Antibody Fv design against a DUF4224 domain-containing protein

Target, DUF4224 domain-containing protein: MNFTITEAEVIRLTGYSRQQLRRLRQGFAQNKGGKEYVADPVLRQGIDWQRYGRAVLYNDCVIGLLMIRKDGA

Starting Fv, numbered sequentially along each chain: VH: QVQLVQSGAEVKKPGSSVKVSCKASGDNFYNSFISWVRQAPGQGLEWMGGIFSYRDATNYAPKFQDTVTITADKSTNTVYMEMRSLRSEDTAVYYCASILLTVSSPPRLDPWGQGTLVTVSS VL: QSALTQPASVSGSPGQSITISCTGTSSDVGSLDYVSWYQQHPGKAPKLMIFDVSYRASGVSNRFSGSKSGNTASLTISGLQVEDEADYYCSSIRRRGLKIVFGGGTKLTVL

Predicted structure:
Amino acid sequence: MNFTITEAEVIRLTGYSRQQLRRLRQGFAQNKGGKEYVADPVLRQGIDWQRYGRAVLYNDCVIGLLMIRKDGA
Amino acid sequence: QVQLVQSGAEVKKPGSSVKVSCKASGDNFYNSFISWVRQAPGQGLEWMGGIFSYRDATNYAPKFQDTVTITADKSTNTVYMEMRSLRSEDTAVYYCASILLTVSSPPRLDPWGQGTLVTVSS
Amino acid sequence: QSALTQPASVSGSPGQSITISCTGTSSDVGSLDYVSWYQQHPGKAPKLMIFDVSYRASGVSNRFSGSKSGNTASLTISGLQVEDEADYYCSSIRRRGLKIVFGGGTKLTVL
Repeated sequence: MNFTITEAEVIRLTGYSRQQLRRLRQGFAQNKGGKEYVADPVLRQGIDWQRYGRAVLYNDCVIGLLMIRKDGA
Repeated sequence: QVQLVQSGAEVKKPGSSVKVSCKASGDNFYNSFISWVRQAPGQGLEWMGGIFSYRDATNYAPKFQDTVTITADKSTNTVYMEMRSLRSEDTAVYYCASILLTVSSPPRLDPWGQGTLVTVSS
Repeated sequence: QSALTQPASVSGSPGQSITISCTGTSSDVGSLDYVSWYQQHPGKAPKLMIFDVSYRASGVSNRFSGSKSGNTASLTISGLQVEDEADYYCSSIRRRGLKIVFGGGTKLTVL
């Protein structure tokens, strides 16, 4: 597994924002109307992406995975 | 190089289902979106849908999303297209074709399988 | 009805050049993001000729060229040969959602 794709390249090719990619990597939690909503990570560290110092690099397959996802899915 | 080999011709009755296989040989199955394209006799090419075996991600043309299921078996590098509730107008040659999904590769359908004739008649 | 419009047929004589057009027919599906051209002889699977508008597939003669202007892509075949007689399909691939659309096809006759 090679992690060679920069986050800037992922953003440029897929149109996802940096914040959206962060949420896909980390999941998120938010409170709305007094109820907590939790989303698990979609992208798996060590498989889809890896951190190298301050940089996040992605597996080449992540581009294809993100291209196939439908908006709002 | 990837080669795609499809299962043999099928004759089916209306209302039944068919499952056509497409076996990929070569190293890039993991990175390939395997699409299905059909062609009725004397007609043009029609994209049906496909599967990216990385995470079993599928996408279907709206016309087929209720009647077609595409699956993959990673252990055999084989993709299956199942079509349900067959009608006579589903008589066609069904092709699988591969798109390599990488950042450095513009998408295109190459290679193609040899095609599988499915005949639906009483 | 195809979202990509091609002429039903074109013809030319050996040695001539011909052009086959492929025009989008709606704003959503008619975008020409990644245009490819396929040649299909009777009884055979389609063969990739041109991808990403203008790149020739491996082993394809430089007599085949592709271009795009606005919402129309073009396949030009120069120095027509009898074996070029076939059906030709354009396709568009939308990267977002990875949707694939084909034109209706063009029968090329070499007279």

All structures were computed, and each mutation's effect was inferred from the modelled interface rather than measured.

Step 1. Heavy-chain Y54Q, L101P and T102V were together predicted to be harmful. No reliable bound structure emerged. In the parent sequence, Y54 in CDR-H2 hydrogen-bonded to target D48 and lay against C61 and L65. In CDR-H3, L101 covered target G64 and I68, while T102 had no consistent partner. Losing the aromatic ring or constraining CDR-H3 with proline could each have been responsible.

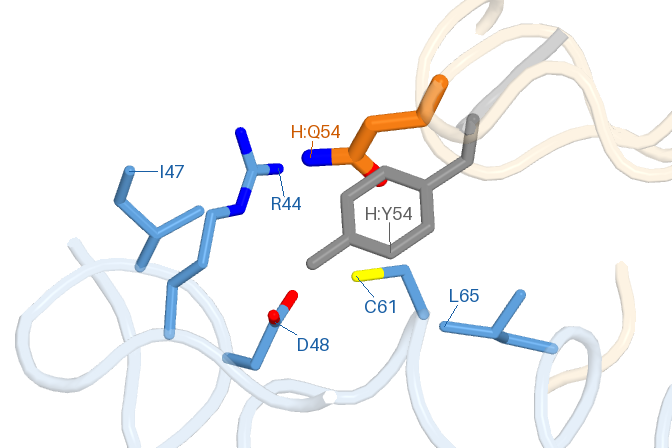
Heavy-chain Y54Q, with the old side chain in gray, the new one in orange and target R44, I47, D48, C61 and L65 in blue. Here and below, any dashes link polar atoms that lie close in one sampled model; a bond that most other predictions lack is treated as absent in the text.

Step 2. Light-chain R96I, in CDR-L3, was predicted to be harmless. Arginine had hydrogen-bonded to the target T14 backbone and formed a salt bridge with D71. Isoleucine instead rested against target K70 and D71, and heavy-chain L101 lost contact with target I68. The polar bonds appeared replaceable by packing, but without a gain, so the parent sequence was kept.

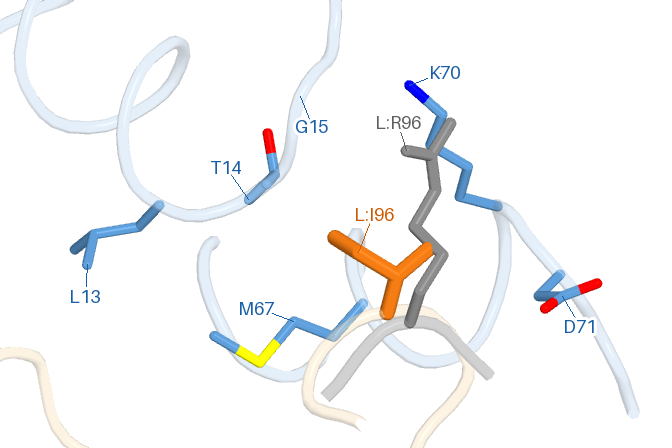
Light-chain R96I with target T14, K70, D71 and nearby residues.

Step 3. The combination of heavy-chain F52T, R55V and L101T was predicted to be harmful and left the binding mode uncertain. F52 in CDR-H2 had covered target G64, L65 and I68, while R55 had paired with target D48 and hydrogen-bonded to the V42 backbone. The threonines reduced the hydrophobic surface and valine removed the charge, so no single cause could be identified.

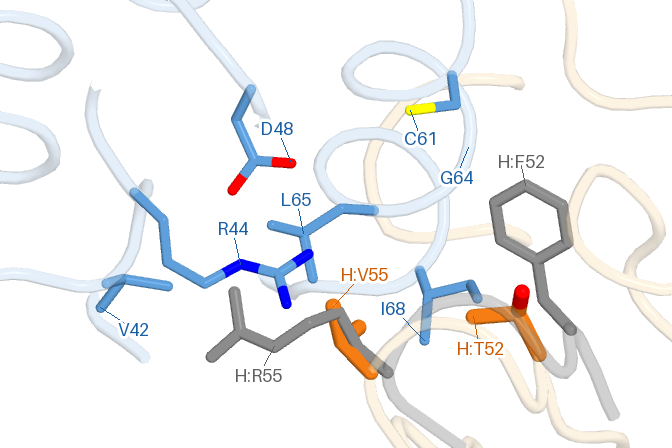
Heavy-chain R55V and F52T with target residues including V42, D48, G64, L65 and I68.

Step 4. Heavy-chain F33Y, in CDR-H1, was predicted to be neutral and was not retained. Tyrosine packed against target I68 as phenylalanine had, although heavy-chain L101 lost its contact with that residue. The added hydroxyl found no target partner, suggesting that the ring did the work.

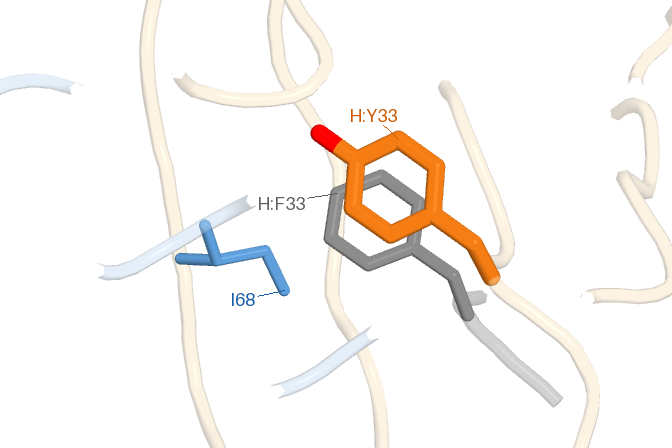
Heavy-chain F33Y beside target I68.

Step 5. Heavy-chain R55K, T102H and V103R were jointly predicted to be harmless. Lysine preserved the bonds to target D48 and the V42 backbone, and H102 found no steady partner. In CDR-H3, V103 had touched target I5 and L13, whereas arginine kept I5 and formed a salt bridge with E9. The new charge pair came with no overall benefit, and the parent sequence stood.

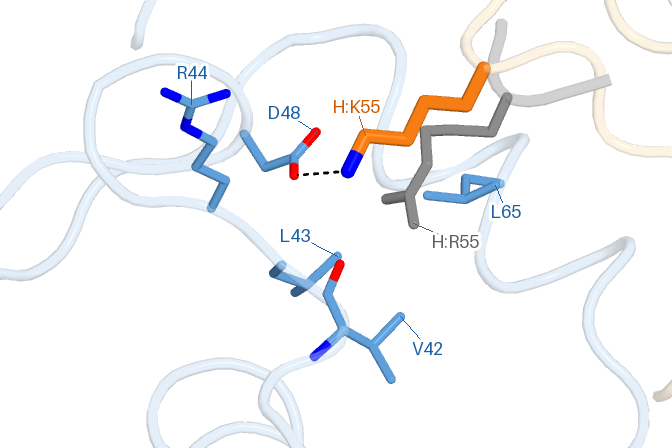
Heavy-chain R55K with target V42, L43, R44, D48 and L65.

Step 6. Light-chain R95S, R96F and L98F, all in CDR-L3, were predicted to be neutral as a set. Position 95 only grazed the target before and after. F96 traded arginine's polar bonds for packing on target T14, M67, K70 and D71, F98 added target M67 to its I68 contact, and light-chain K99 paired with target D71. Heavy-chain L101, however, lost target G64 and I68. Gains and losses may have cancelled, and the set was dropped.

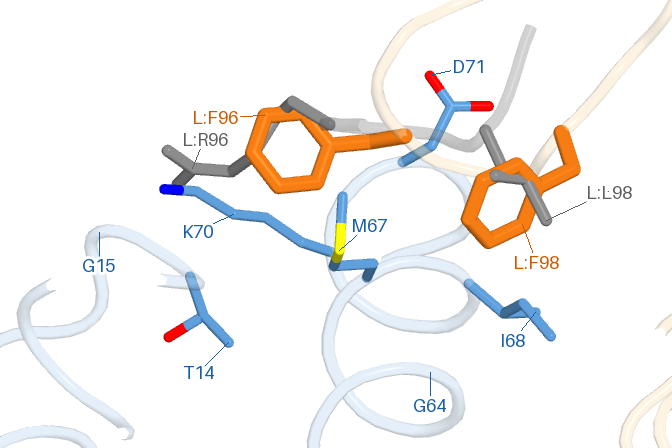
Light-chain R96F and L98F with target residues including T14, M67, I68, K70 and D71.

Step 7. For heavy-chain N31F, in CDR-H1, the predicted effect was harmless. Asparagine had only brushed target C61, while phenylalanine lay against both D60 and C61. The larger ring fitted, but the contacts did not explain why it added nothing. N31 stayed.

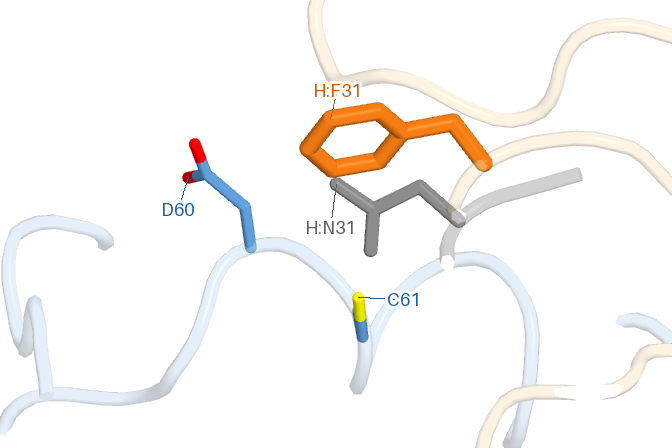
Heavy-chain N31F beside target D60 and C61.

Step 8. Light-chain R96Y was predicted to be neutral and was not adopted. Tyrosine kept a hydrogen bond to the target T14 backbone and packed on T14 and G15, but gave up the D71 salt bridge. Heavy-chain L101 again lost target I68. Position 96 seemed to accommodate quite different side chains.

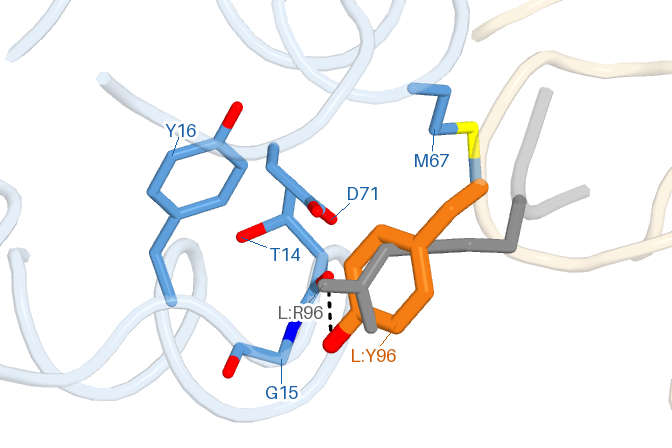
Light-chain R96Y with target T14, G15, Y16, M67 and D71.

Step 9. Heavy-chain Y54F with light-chain R95M and R96N was predicted to be harmful. The complex could no longer be modelled with confidence. Phenylalanine lacked the hydroxyl that had bonded to target D48, and the light-chain mutations removed positive charge, including the partner of target D71. Since both light-chain positions had tolerated other replacements, the lost hydroxyl was a plausible cause, though it was not tested alone.

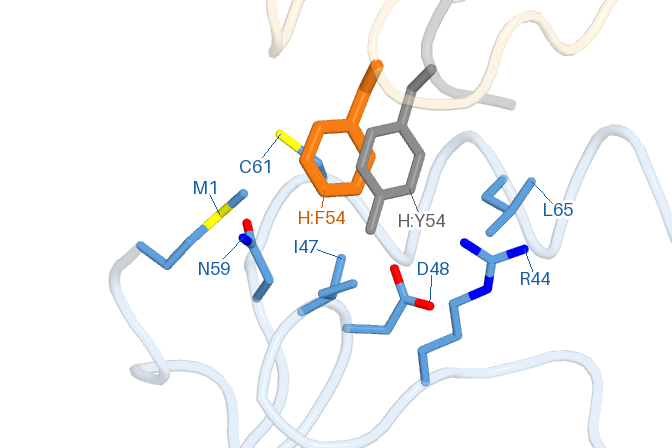
Heavy-chain Y54F with target residues including D48, C61 and L65.

Step 10. Light-chain G97A, in CDR-L3, was predicted to be harmless. Both residues made the same backbone-to-backbone hydrogen bond with target M67. That bond needs no side chain, which probably explained why a methyl group made little difference. Glycine was kept.

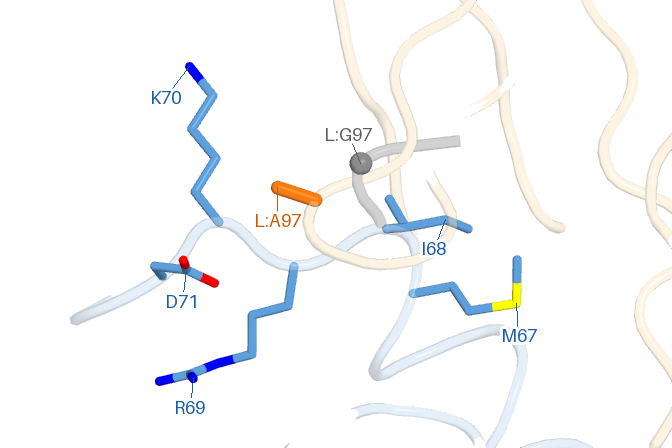
Light-chain G97A beside target M67 through D71.

Step 11. On its own, heavy-chain F52H was predicted to be harmful. Phenylalanine had packed against target G64, L65 and I68, and with histidine no dependable placement was found. Glycine leaves a helix face open to a flat ring, and the neighbouring leucine and isoleucine are nonpolar. A smaller, more polar ring was probably a poor match for that surface.

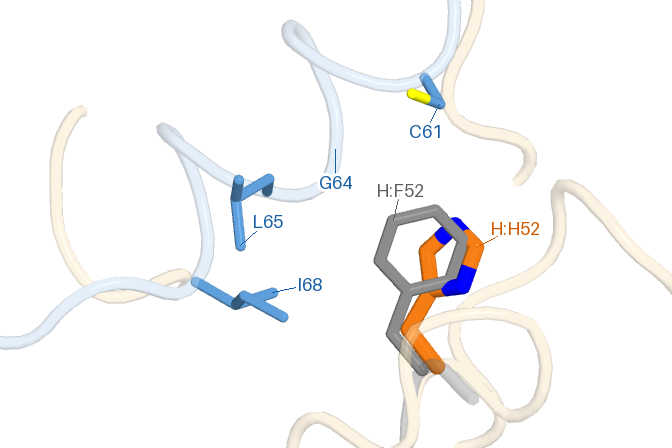
Heavy-chain F52H with target C61, G64, L65 and I68.

Step 12. Heavy-chain A57P, in CDR-H2, was predicted to be helpful and entered the parent sequence. Alanine had touched only target I68, while proline reached L65 as well. Its ring probably extended the nonpolar cover beside heavy-chain F52, and it may also have stiffened the loop.

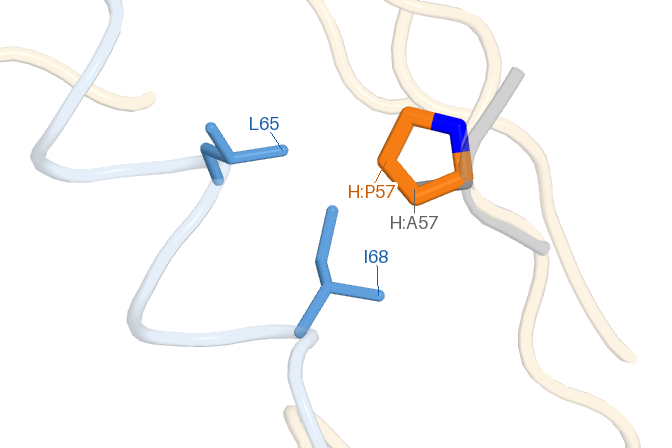
Heavy-chain A57P beside target L65 and I68.

Step 13. Heavy-chain R55K, this time alone, was predicted to be neutral. Lysine kept the salt bridge with target D48 and the packing on L65. It lost the hydrogen bond to the target V42 backbone, but also avoided the like charge of R44, and heavy-chain T102 lost a contact with target D60. Either basic residue appeared adequate, and arginine remained.

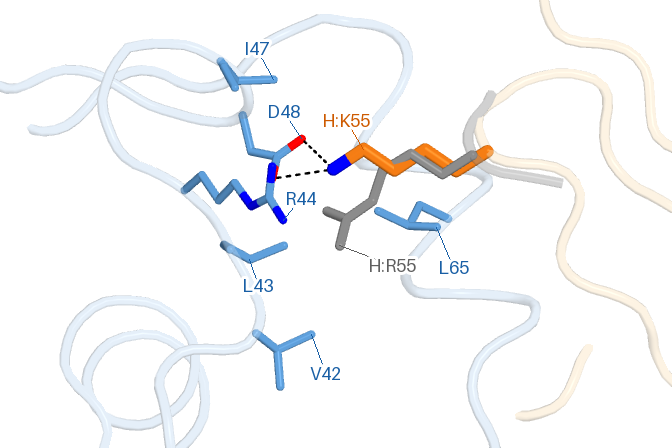
Heavy-chain R55K with target residues including V42, R44, D48 and L65.

Step 14. The prediction for light-chain R95S was that it was harmless. Arginine had skimmed target R12, L13 and M67, and serine skimmed only L13 and M67. Elsewhere, heavy-chain T102 lost target D60 and light-chain L98 lost target M67. Position 95 seemed peripheral, and the parent sequence was unchanged.

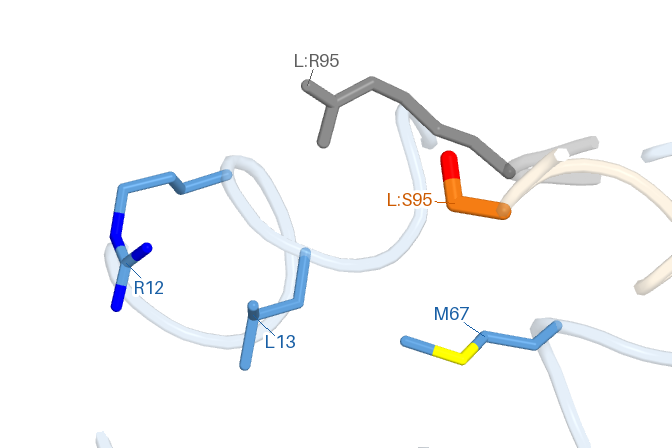
Light-chain R95S with target R12, L13 and M67.

Step 15. Heavy-chain L101V was predicted to be helpful and was carried forward. In the parent sequence, leucine packed on target G64 and M67, whereas valine met I63 and M67. Heavy-chain Y30 gained a hydrogen bond to target D60, heavy-chain Y54 packed on target D48, and light-chain R96 touched target K70. Some contacts lapsed, including heavy-chain F52 with target I68. A shorter side chain that remained hydrophobic may have let the loops settle better against the helix.

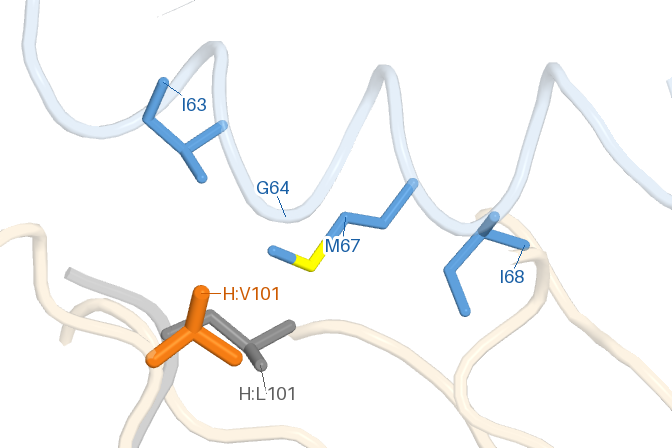
Heavy-chain L101V with target I63, G64, M67 and I68.

Step 16. Heavy-chain V103A and P107L, with light-chain R96I, were predicted to be helpful and were all kept. A103 retained target I5, gave up L13 and gained a backbone hydrogen bond to D60. Position 107 had no steady target contact before or after. Light-chain R96 had by now packed only on target K70, and isoleucine added T14 and D71. Light-chain R94 gained a salt bridge to target D71, heavy-chain F52 regained target I68, and heavy-chain T102 replaced Y30 against target D60. R96I alone had been neutral in an earlier parent sequence, so the gain could not be assigned to one mutation.

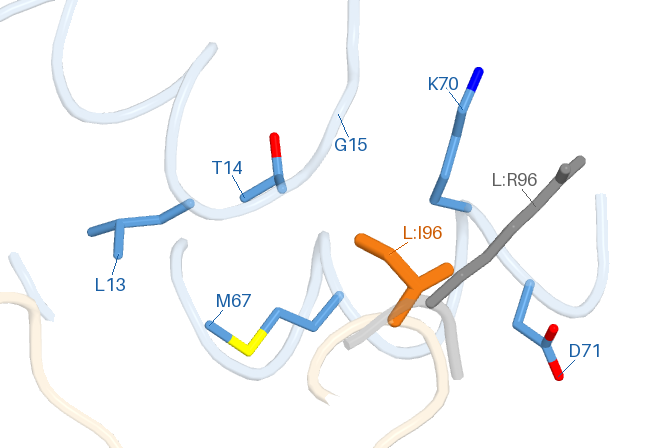
Light-chain R96I with target residues including T14, K70 and D71.

The best design carried heavy-chain A57P, L101V, V103A and P107L and light-chain R96I. Its interface was modelled with confidence and was predicted to be far better than the starting one.

Final Fv: VH: QVQLVQSGAEVKKPGSSVKVSCKASGDNFYNSFISWVRQAPGQGLEWMGGIFSYRDPTNYAPKFQDTVTITADKSTNTVYMEMRSLRSEDTAVYYCASILVTASSPLRLDPWGQGTLVTVSS VL: QSALTQPASVSGSPGQSITISCTGTSSDVGSLDYVSWYQQHPGKAPKLMIFDVSYRASGVSNRFSGSKSGNTASLTISGLQVEDEADYYCSSIRRIGLKIVFGGGTKLTVL

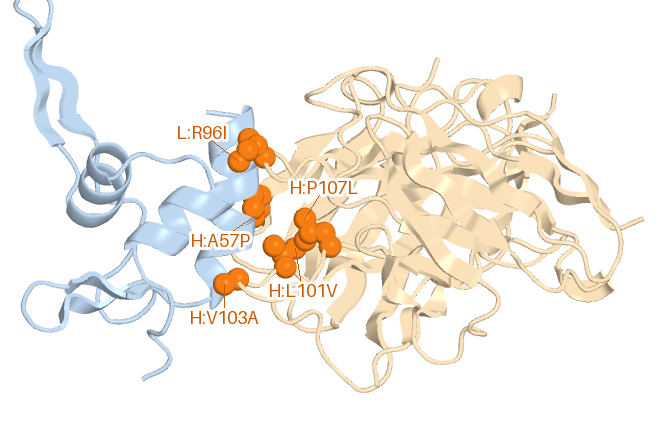
The final complex, with the target in pale blue, the Fv in pale orange and side chains that differ from the start as orange spheres.

The predictions favored nonpolar cover over the target helix at G64, L65, M67 and I68. That meant phenylalanine at heavy-chain 52, proline at 57, a compact valine at 101 and an aromatic ring at 33, with light-chain L98 alongside and the light-chain 97 backbone bonded to target M67. They also favored partners for the flanking acidic residues. Target D48 was met by heavy-chain Y54 and by arginine or lysine at 55, target D60 by the heavy-chain A103 backbone, and target D71 by light-chain R94 and K99 and heavy-chain N59.

The clearest thing to avoid was a polar replacement for heavy-chain F52. Removing the Y54 hydroxyl or the R55 charge, or placing proline or threonine at heavy-chain 101, also looked risky, though each was tried only within a group predicted to be harmful. Light-chain 95 and 96 tolerated varied side chains, and added aromatic bulk at heavy-chain 31 or in CDR-L3 brought no predicted gain.